Q: The target is a PurE domain-containing protein, and the binder is a 63-residue minibinder.

Target sequence: MLMDQTLKELIEAGHGVAIIVAGSDSDKPHIEKIITALRRQYRVPYEVRILSAHKQALGDEIGDFIREYQEFAGYPLAFIAVAGGTDALSGMLAFNLPFPVISCAPDATPTAPNISCLTNPPGNSNACIIRPENAARFVAQMFAWCNHNIAERLLQEEAKKVSSLNAADRESRVGMLYLGEEEED

Starting binder: SLEGLELMTARDVLALFSRVDALAQERARTEGRAVTDAEIDDFLDAVEDEMYATNPRLKRPGA

Predicted complex (target, then binder):
């Protein structure tokens, strides 16, 4: 299948690929935040899949997915699972794949976190990151050792944040003393 | 299906990055210097805008 071959080549290049797995297409806004950050802030390539843990009784869609990615053990891959509720998807992926899996639940907020991924049984793993942009940053950090472009983007994002804070501080002080144009940073 | 979500796929992102790199290489060649990070951001903006304008499958986030 042509799509599989392109993705296979991208993975085999060994520079890092993020795999976003969502339980429902209704989670598109959450997925958009993650992939926009991956693409724009960190230059991390990605693939998105819609897989439902609820369909396991009707067929082995998740099993086929798992077997497909197991072939790439040893390549730099990371998974972001976007599933609300009990989040069975992230647990299934984390147990059966030799790659990090980060739960980024669409129904979680900083004040009402979905922590179901933290209750995986002994012998499994867990990672939970509430903010979509922070999940993307964490994946970028995982690949910085093997992708110098991603590493540079991470340093650039830190520098942009510092520059923005310095500019805001200068504006506050200038605004208190003078009403005028600020210098470019 | 990602096509039903109107999102960029791995193929789209690879094309985006390849085109940005080509623009950066051409700029560096014609101006005899390395391109800046700001120029890379500008190329990302320009190529993304073109992709959303010319590919009916894609819809800009929030549109």
């Amino acid at each position: 299948m042509l799509m599989d071959q392109t993705l296979k080549e991208l993975i085999e290049a060994g520079h890092g690929v993020a795999i976003i797995v969502a339980g429902s297409d209704s989670d598109k806004p959450h997925i958009e935040k993650i992939i926009t950050a991956l693409r724009r802030q960190y230059r991390v390539p990605y693939e998105v899949r819609i897989l439902s843990a609820h369909k396991q009784a009707l067929g082995d869609e998740i099993g086929d997915f798992i077997r497909e990615y197991q072939e790439f053990a040893g390549y730099p891959l990371a998974f972001i699972a976007v599933a609300g509720g009990t989040d069975a998807l992230s647990g299934m992926l984390a147990f059966n794949l030799p790659f990090p899996v980060i739960s980024c639940a669409p129904d979680a907020t900083p004040t009402a976190p979905n922590i179901s991924c933290l209750t995986n049984p002994p012998g499994n793993s867990n990672a939970c990151i509430i903010r979509p942009e922070n999940a993307a940053r964490f994946v970028a950090q995982m690949f910085a050792w093997c992708n110098h472009n991603i590493a540079e983007r991470l340093l650039q994002e830190e520098a942009k944040k510092v520059s923005s804070l310095n500019a805001a501080d200068r504006e506050s002080r200038v605004g208190m003393l003078y009403l005028g144009e600020e210098e470019e940073d | 299906s990602l096509e039903g979500l109107e999102l960029m796929t791995a193929r789209d992102v690879l094309a985006l990055f390849s085109r940005v790199d080509a623009l950066a290489q051409e700029r560096a060649r014609t101006e005899g210097r390395a391109v800046t990070d700001a120029e890379i951001d500008d190329f990302l903006d320009a190529v993304e805008d073109e992709m959303y304008a010319t590919n009916p499958r894609l819809k800009r986030p929030g549109a």

How does this design sit?

A: Nothing here has been made or tested: the structures and binding effects are all predictions. The binder's opening loop runs along the target's V48 and I50 and the helix bearing K28, E32 and I35. Its first helix lays V13, L16 and F17 over the target's R39 to Y46 region. Its second helix presents D41, D45 and E48 to a basic patch formed by the target's R39, R40, R153 and K160. Each trial mutates the incumbent, the best binder so far, and is compared with it.

Q: The first trial is F17R, in the first helix. What happens?

A: The mutation is predicted to be severely damaging, and the starting design stays. F17 rests against the target's R39, R43, V44 and P45, whereas the arginine variant cannot be placed reliably. Trading an aromatic ring for a positive charge among target arginines probably costs packing and adds repulsion.

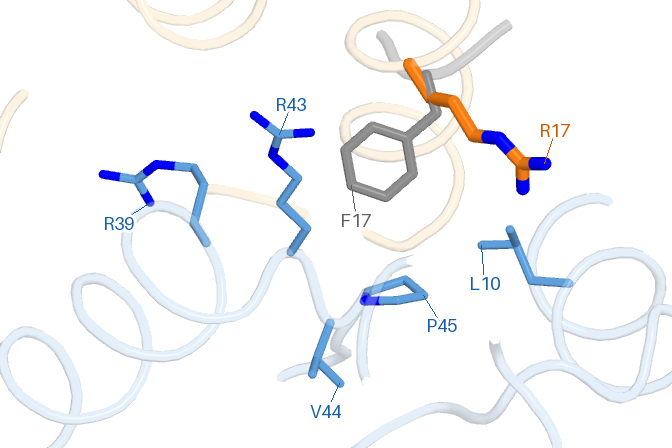
F17R near the target's R39, R43, V44 and P45, with the old side chain gray, the new one orange and target residues blue. Only one of the repeated predictions is pictured each time, with dashes for its possible hydrogen bonds; the description keeps to bonds found in a majority of the models.

Q: What about T9N, just before that helix?

A: This variant is a better predicted binder and becomes the incumbent. Threonine and asparagine both only graze the target's Y46 and E47, so the contacts leave the gain unexplained.

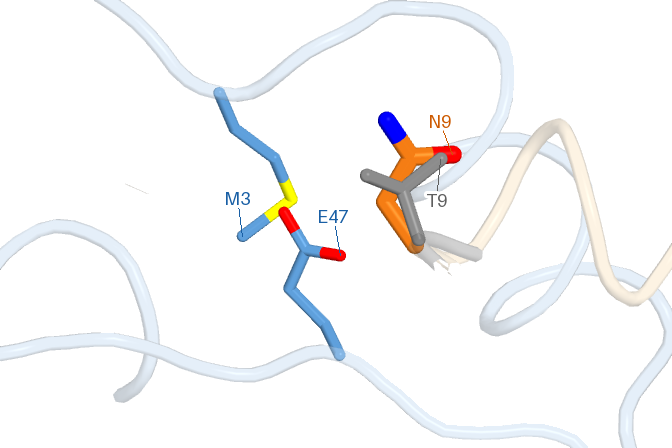
T9N with the target's M3 and E47.

Q: And N9D at the same position?

A: It is expected to be a weaker binder, so N9 stays. Aspartate skims the same target residues, but its negative charge may be unwelcome beside E47, a problem neither neutral residue has.

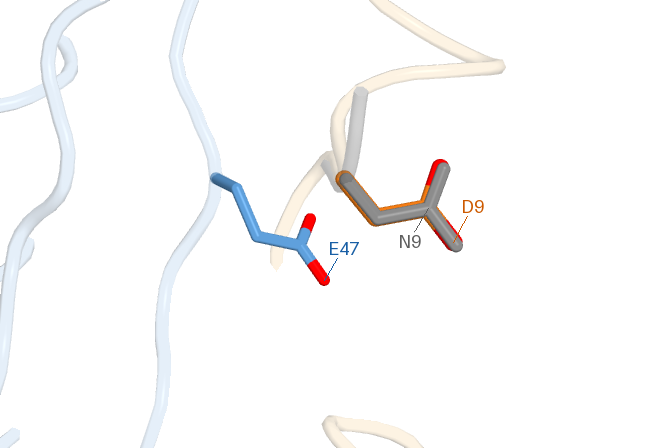
N9D beside the target's E47.

Q: How does F17E fare?

A: It is a poorer predicted binder, and F17 is kept. Glutamate forms a salt bridge with the target's R43 but gives up the ring's broad contact from R39 to P45. Negative charge seems to suit this spot better than positive charge, without making up for the lost surface.

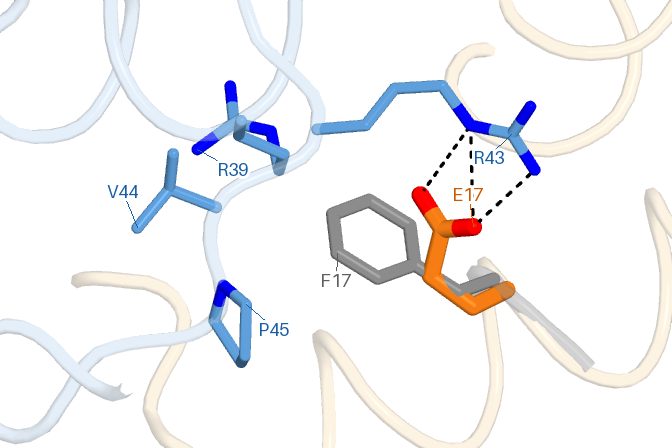
F17E among the target's R39, R43, V44 and P45.

Q: What does L2K do in the opening loop?

A: It is predicted to be advantageous and is carried forward. Leucine touches the target's V48, while lysine finds no lasting partner. The loop shifts its contacts: the binder's L5 leaves the target's D25 and K28, and its N9 hydrogen-bonds to the target's E47 and the backbone of V48. Any benefit may therefore be indirect.

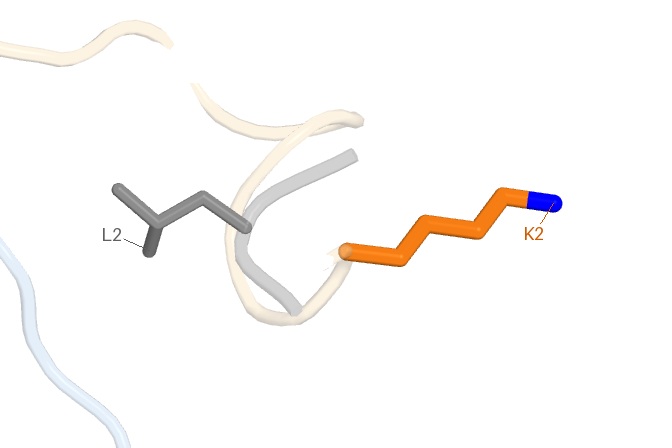
L2K, with the old binder laid onto the new pose and no target residue close enough to draw.

Q: What comes of E6V, in the same loop?

A: A weaker binder is expected, so E6 remains. Its salt bridge with the target's K28 disappears, and valine makes no persistent contact. The binder's L5 returns to K28, while N9 loses its hydrogen bonds. The charge pair probably helps to tether this loop.

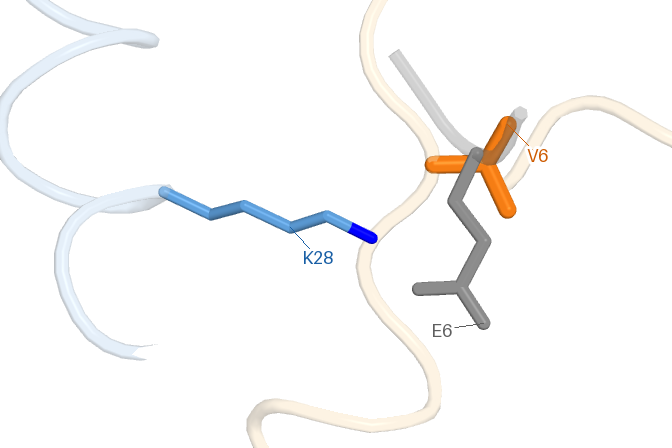
E6V beside the target's K28.

Q: What if I40R, L44A and P61R come together?

A: The set is predicted to be highly damaging and is dropped. In the second helix, I40 only brushes the target's R43 and R153, and its replacement puts a positive charge close to R43. L44 contacts the target's R40 and R43, but alanine reaches only R40. In the tail, arginine loses P61's contact with the target's E32, and the binder's N9 again loses its hydrogen bonds. Repulsion and thinner packing are plausible causes, though no single mutation can be blamed.

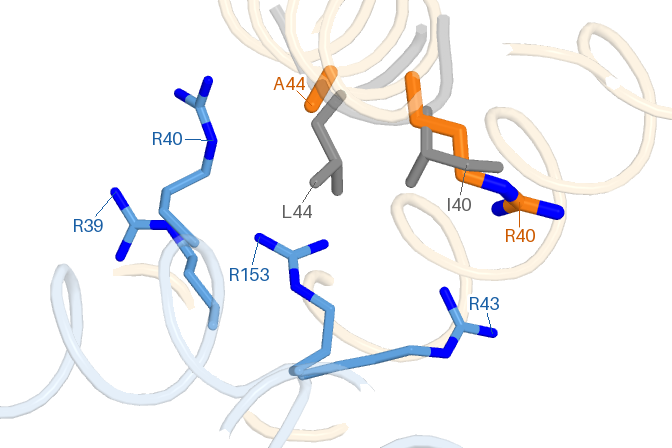
L44A and I40R with the target's R39, R40, R43 and R153.

Q: How about E3R, near the binder's N-terminus?

A: The result is a poorer predicted binder, and E3 stays. Neither side chain holds on to the target. The binder's N9 loses its hydrogen bond to the target's E47, but the contacts offer no clear explanation.

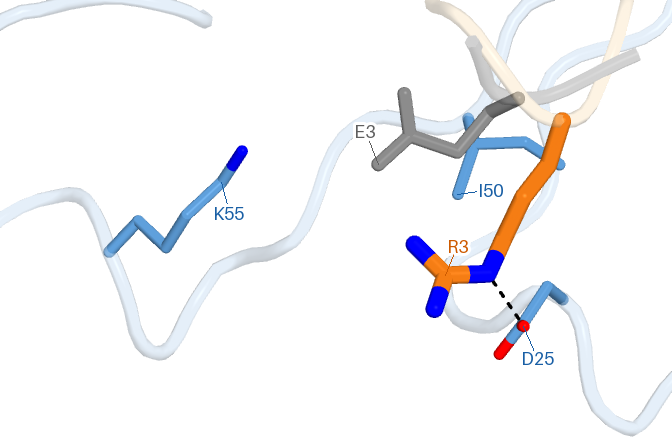
E3R with the target's D25, I50 and K55.

Q: What is the prediction for F17W?

A: It is expected to be a stronger binder and takes over as the incumbent. Tryptophan keeps phenylalanine's contact with the target's R43, gives up V44 and P45, reaches R153 and hydrogen-bonds to the backbone of R39. The binder's A10, V13 and L14 gain contacts with the target's P45, R39 and L10, respectively. A large, uncharged ring with a hydrogen-bond donor plausibly suits this arginine-lined site better than either charged residue. The binder's N9 loses its hydrogen bonds here too, so they appear dispensable.

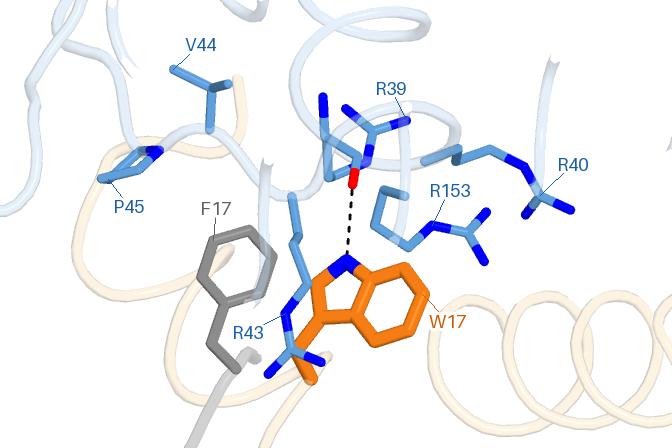
F17W among the target's R39, R40, R43, V44, P45 and R153.

Q: And E48F, in the second helix?

A: The prediction is for a far weaker binder, so E48 is retained. Glutamate forms salt bridges with the target's R39 and R40 and also lies against R40. With phenylalanine, no dependable binding arrangement emerges, suggesting that these arginines need an acidic partner here.

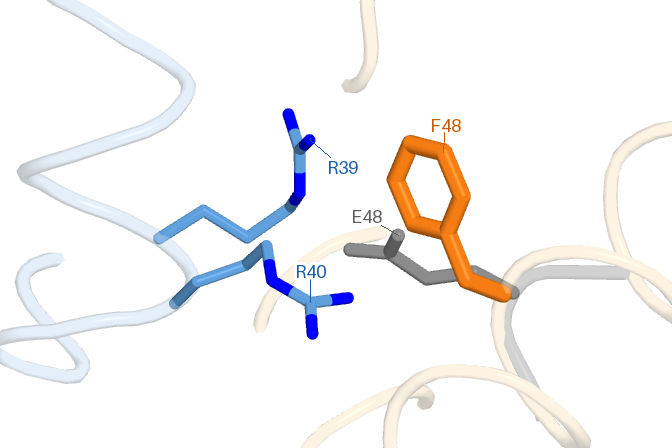
E48F near the target's R39 and R40, with the variant laid onto the earlier design's pose.

Q: How do L5K, V13W and P61Q perform as a group?

A: They are predicted to be tolerated, with about the same outcome as the incumbent, which stays. Lysine gives up L5's contacts with the target's V48 and I50, and glutamine gives up P61's with E32. Tryptophan keeps V13's contacts with the target's R39, R43, P45 and Y46, and adds packing and a backbone hydrogen bond at V44. Meanwhile, the binder's W17 loses touch with the target's R153. Gains and losses may cancel, but the individual effects cannot be separated.

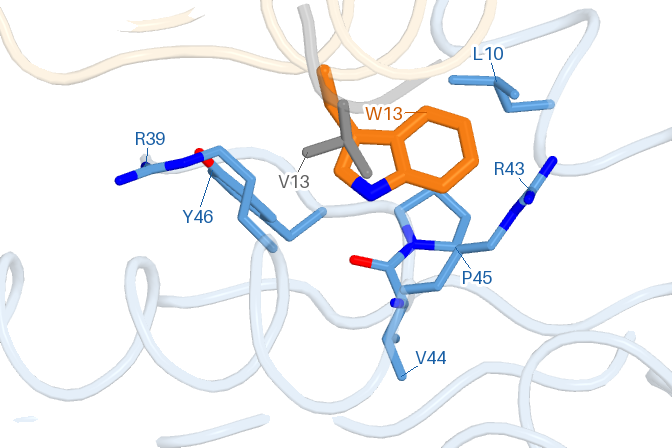
V13W with the target's L10, R39, R43, V44, P45 and Y46.

Q: What does L44V do on its own?

A: It makes a much poorer predicted binder, and L44 is kept. Both residues touch the target's R40, but the binder's A10 and V13 lose the target's P45, and its D41 loses the salt bridge with K160. Valine is shorter and less suited to a helix, so it may unsettle the way the helices sit. That would also fit the trial containing L44A, which shortens this side chain too.

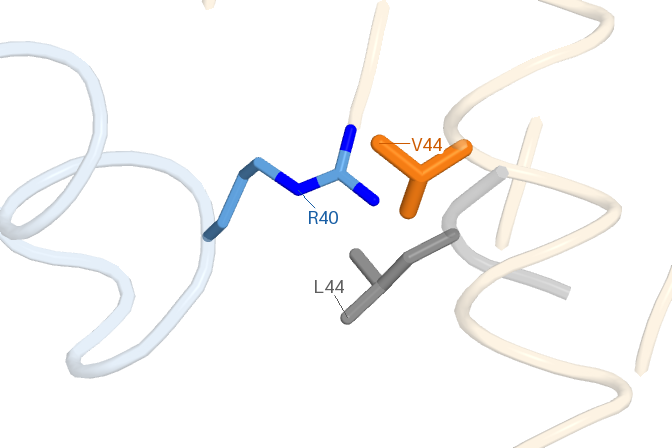
L44V beside the target's R40.

Q: What happens with E48M?

A: This mutation is predicted to be very damaging and is discarded. Methionine is flexible and close to glutamate in size, yet it cannot form E48's salt bridges with the target's R39 and R40, and the variant's placement is uncertain. Together with E48F, this points to the missing charge more than to shape.

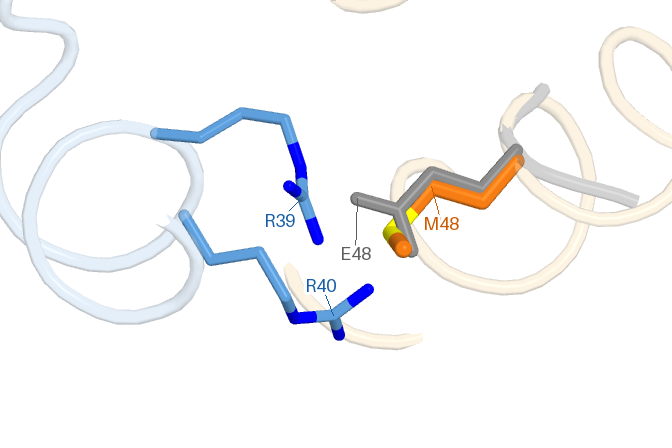
E48M near the target's R39 and R40, with the variant laid onto the earlier design's pose.

Q: How does the combination of K2R, L7F and D12E do?

A: It gives a better predicted binder, and all three mutations enter the incumbent. Phenylalanine keeps L7's contacts with the target's E32, I35 and V48 and extends to K28 and I31, plausibly filling the space between helix and strand more fully. Unlike K2, arginine reaches the target's M1 and R49, despite sharing R49's charge. Position 12, in the first helix, has no stable target contact before or after. The binder's A10 also gains a backbone hydrogen bond to the target's E47. The credit belongs to the set as a whole.

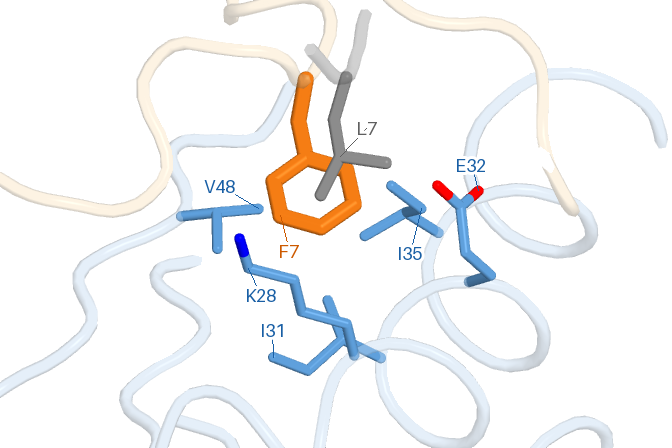
L7F among the target's K28, I31, E32, I35 and V48.

Q: What about L14R, L44F and D45N together?

A: This variant is expected to be a weaker binder, leaving the incumbent unchanged. Arginine retains L14's contact with the target's L10 but loses P45. Phenylalanine adds the target's R39 to L44's contact with R40. Asparagine turns D45's salt bridge with the target's R40 into a neutral hydrogen bond, and the binder's Y52 gains a hydrogen bond to R39. Lost charge pairing and nonpolar contact may outweigh the additions, though the cause cannot be pinned on one mutation.

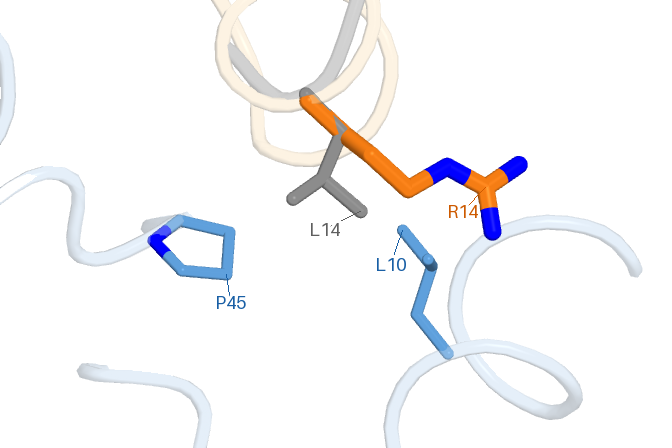
L14R with the target's L10 and P45.

Q: Which design is best overall?

A: The one carrying L2R, L7F, T9N, D12E and F17W. It is expected to be a far stronger binder than the start, and its interface is predicted with confidence.

Final binder: SREGLEFMNAREVLALWSRVDALAQERARTEGRAVTDAEIDDFLDAVEDEMYATNPRLKRPGA

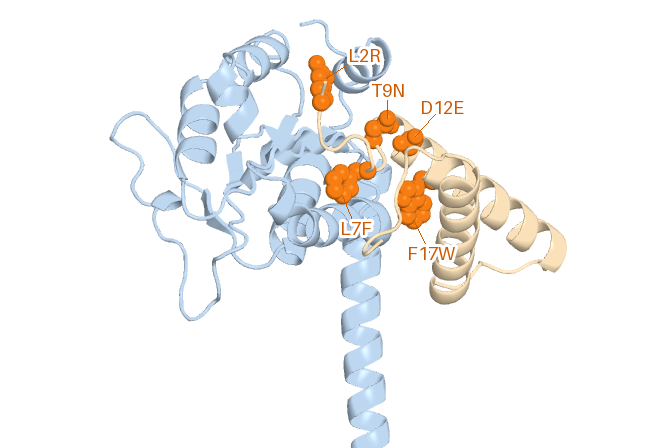
The final complex, with the target pale blue, the binder pale orange and side chains that differ from the start as orange spheres.

Q: What does this target want from a binder?

A: The predictions favor acidic side chains facing its basic residues. The clearest case is the binder's E48 against the target's R39 and R40, followed by E6 against K28. The binder's D21 and D45 continue the pattern at the target's R43 and R40, though neither is changed alone.

They also favor a large aromatic at binder position 17, with tryptophan the best of those tried, and leucine at 44. The binder's A10, V13 and L14 cover the surface around the target's P45. Phenylalanine at 7 fits against the target's I31, I35 and V48, although its support comes from a combined trial. Binder position 9 does best with asparagine, and position 2 accepts a long basic residue.

The predictions argue against either charge at binder position 17, hydrophobic replacements for E48 or E6, a shorter side chain at 44, aspartate at 9 and arginine at 3. Adding positive charge beside the target's R43 looks especially risky.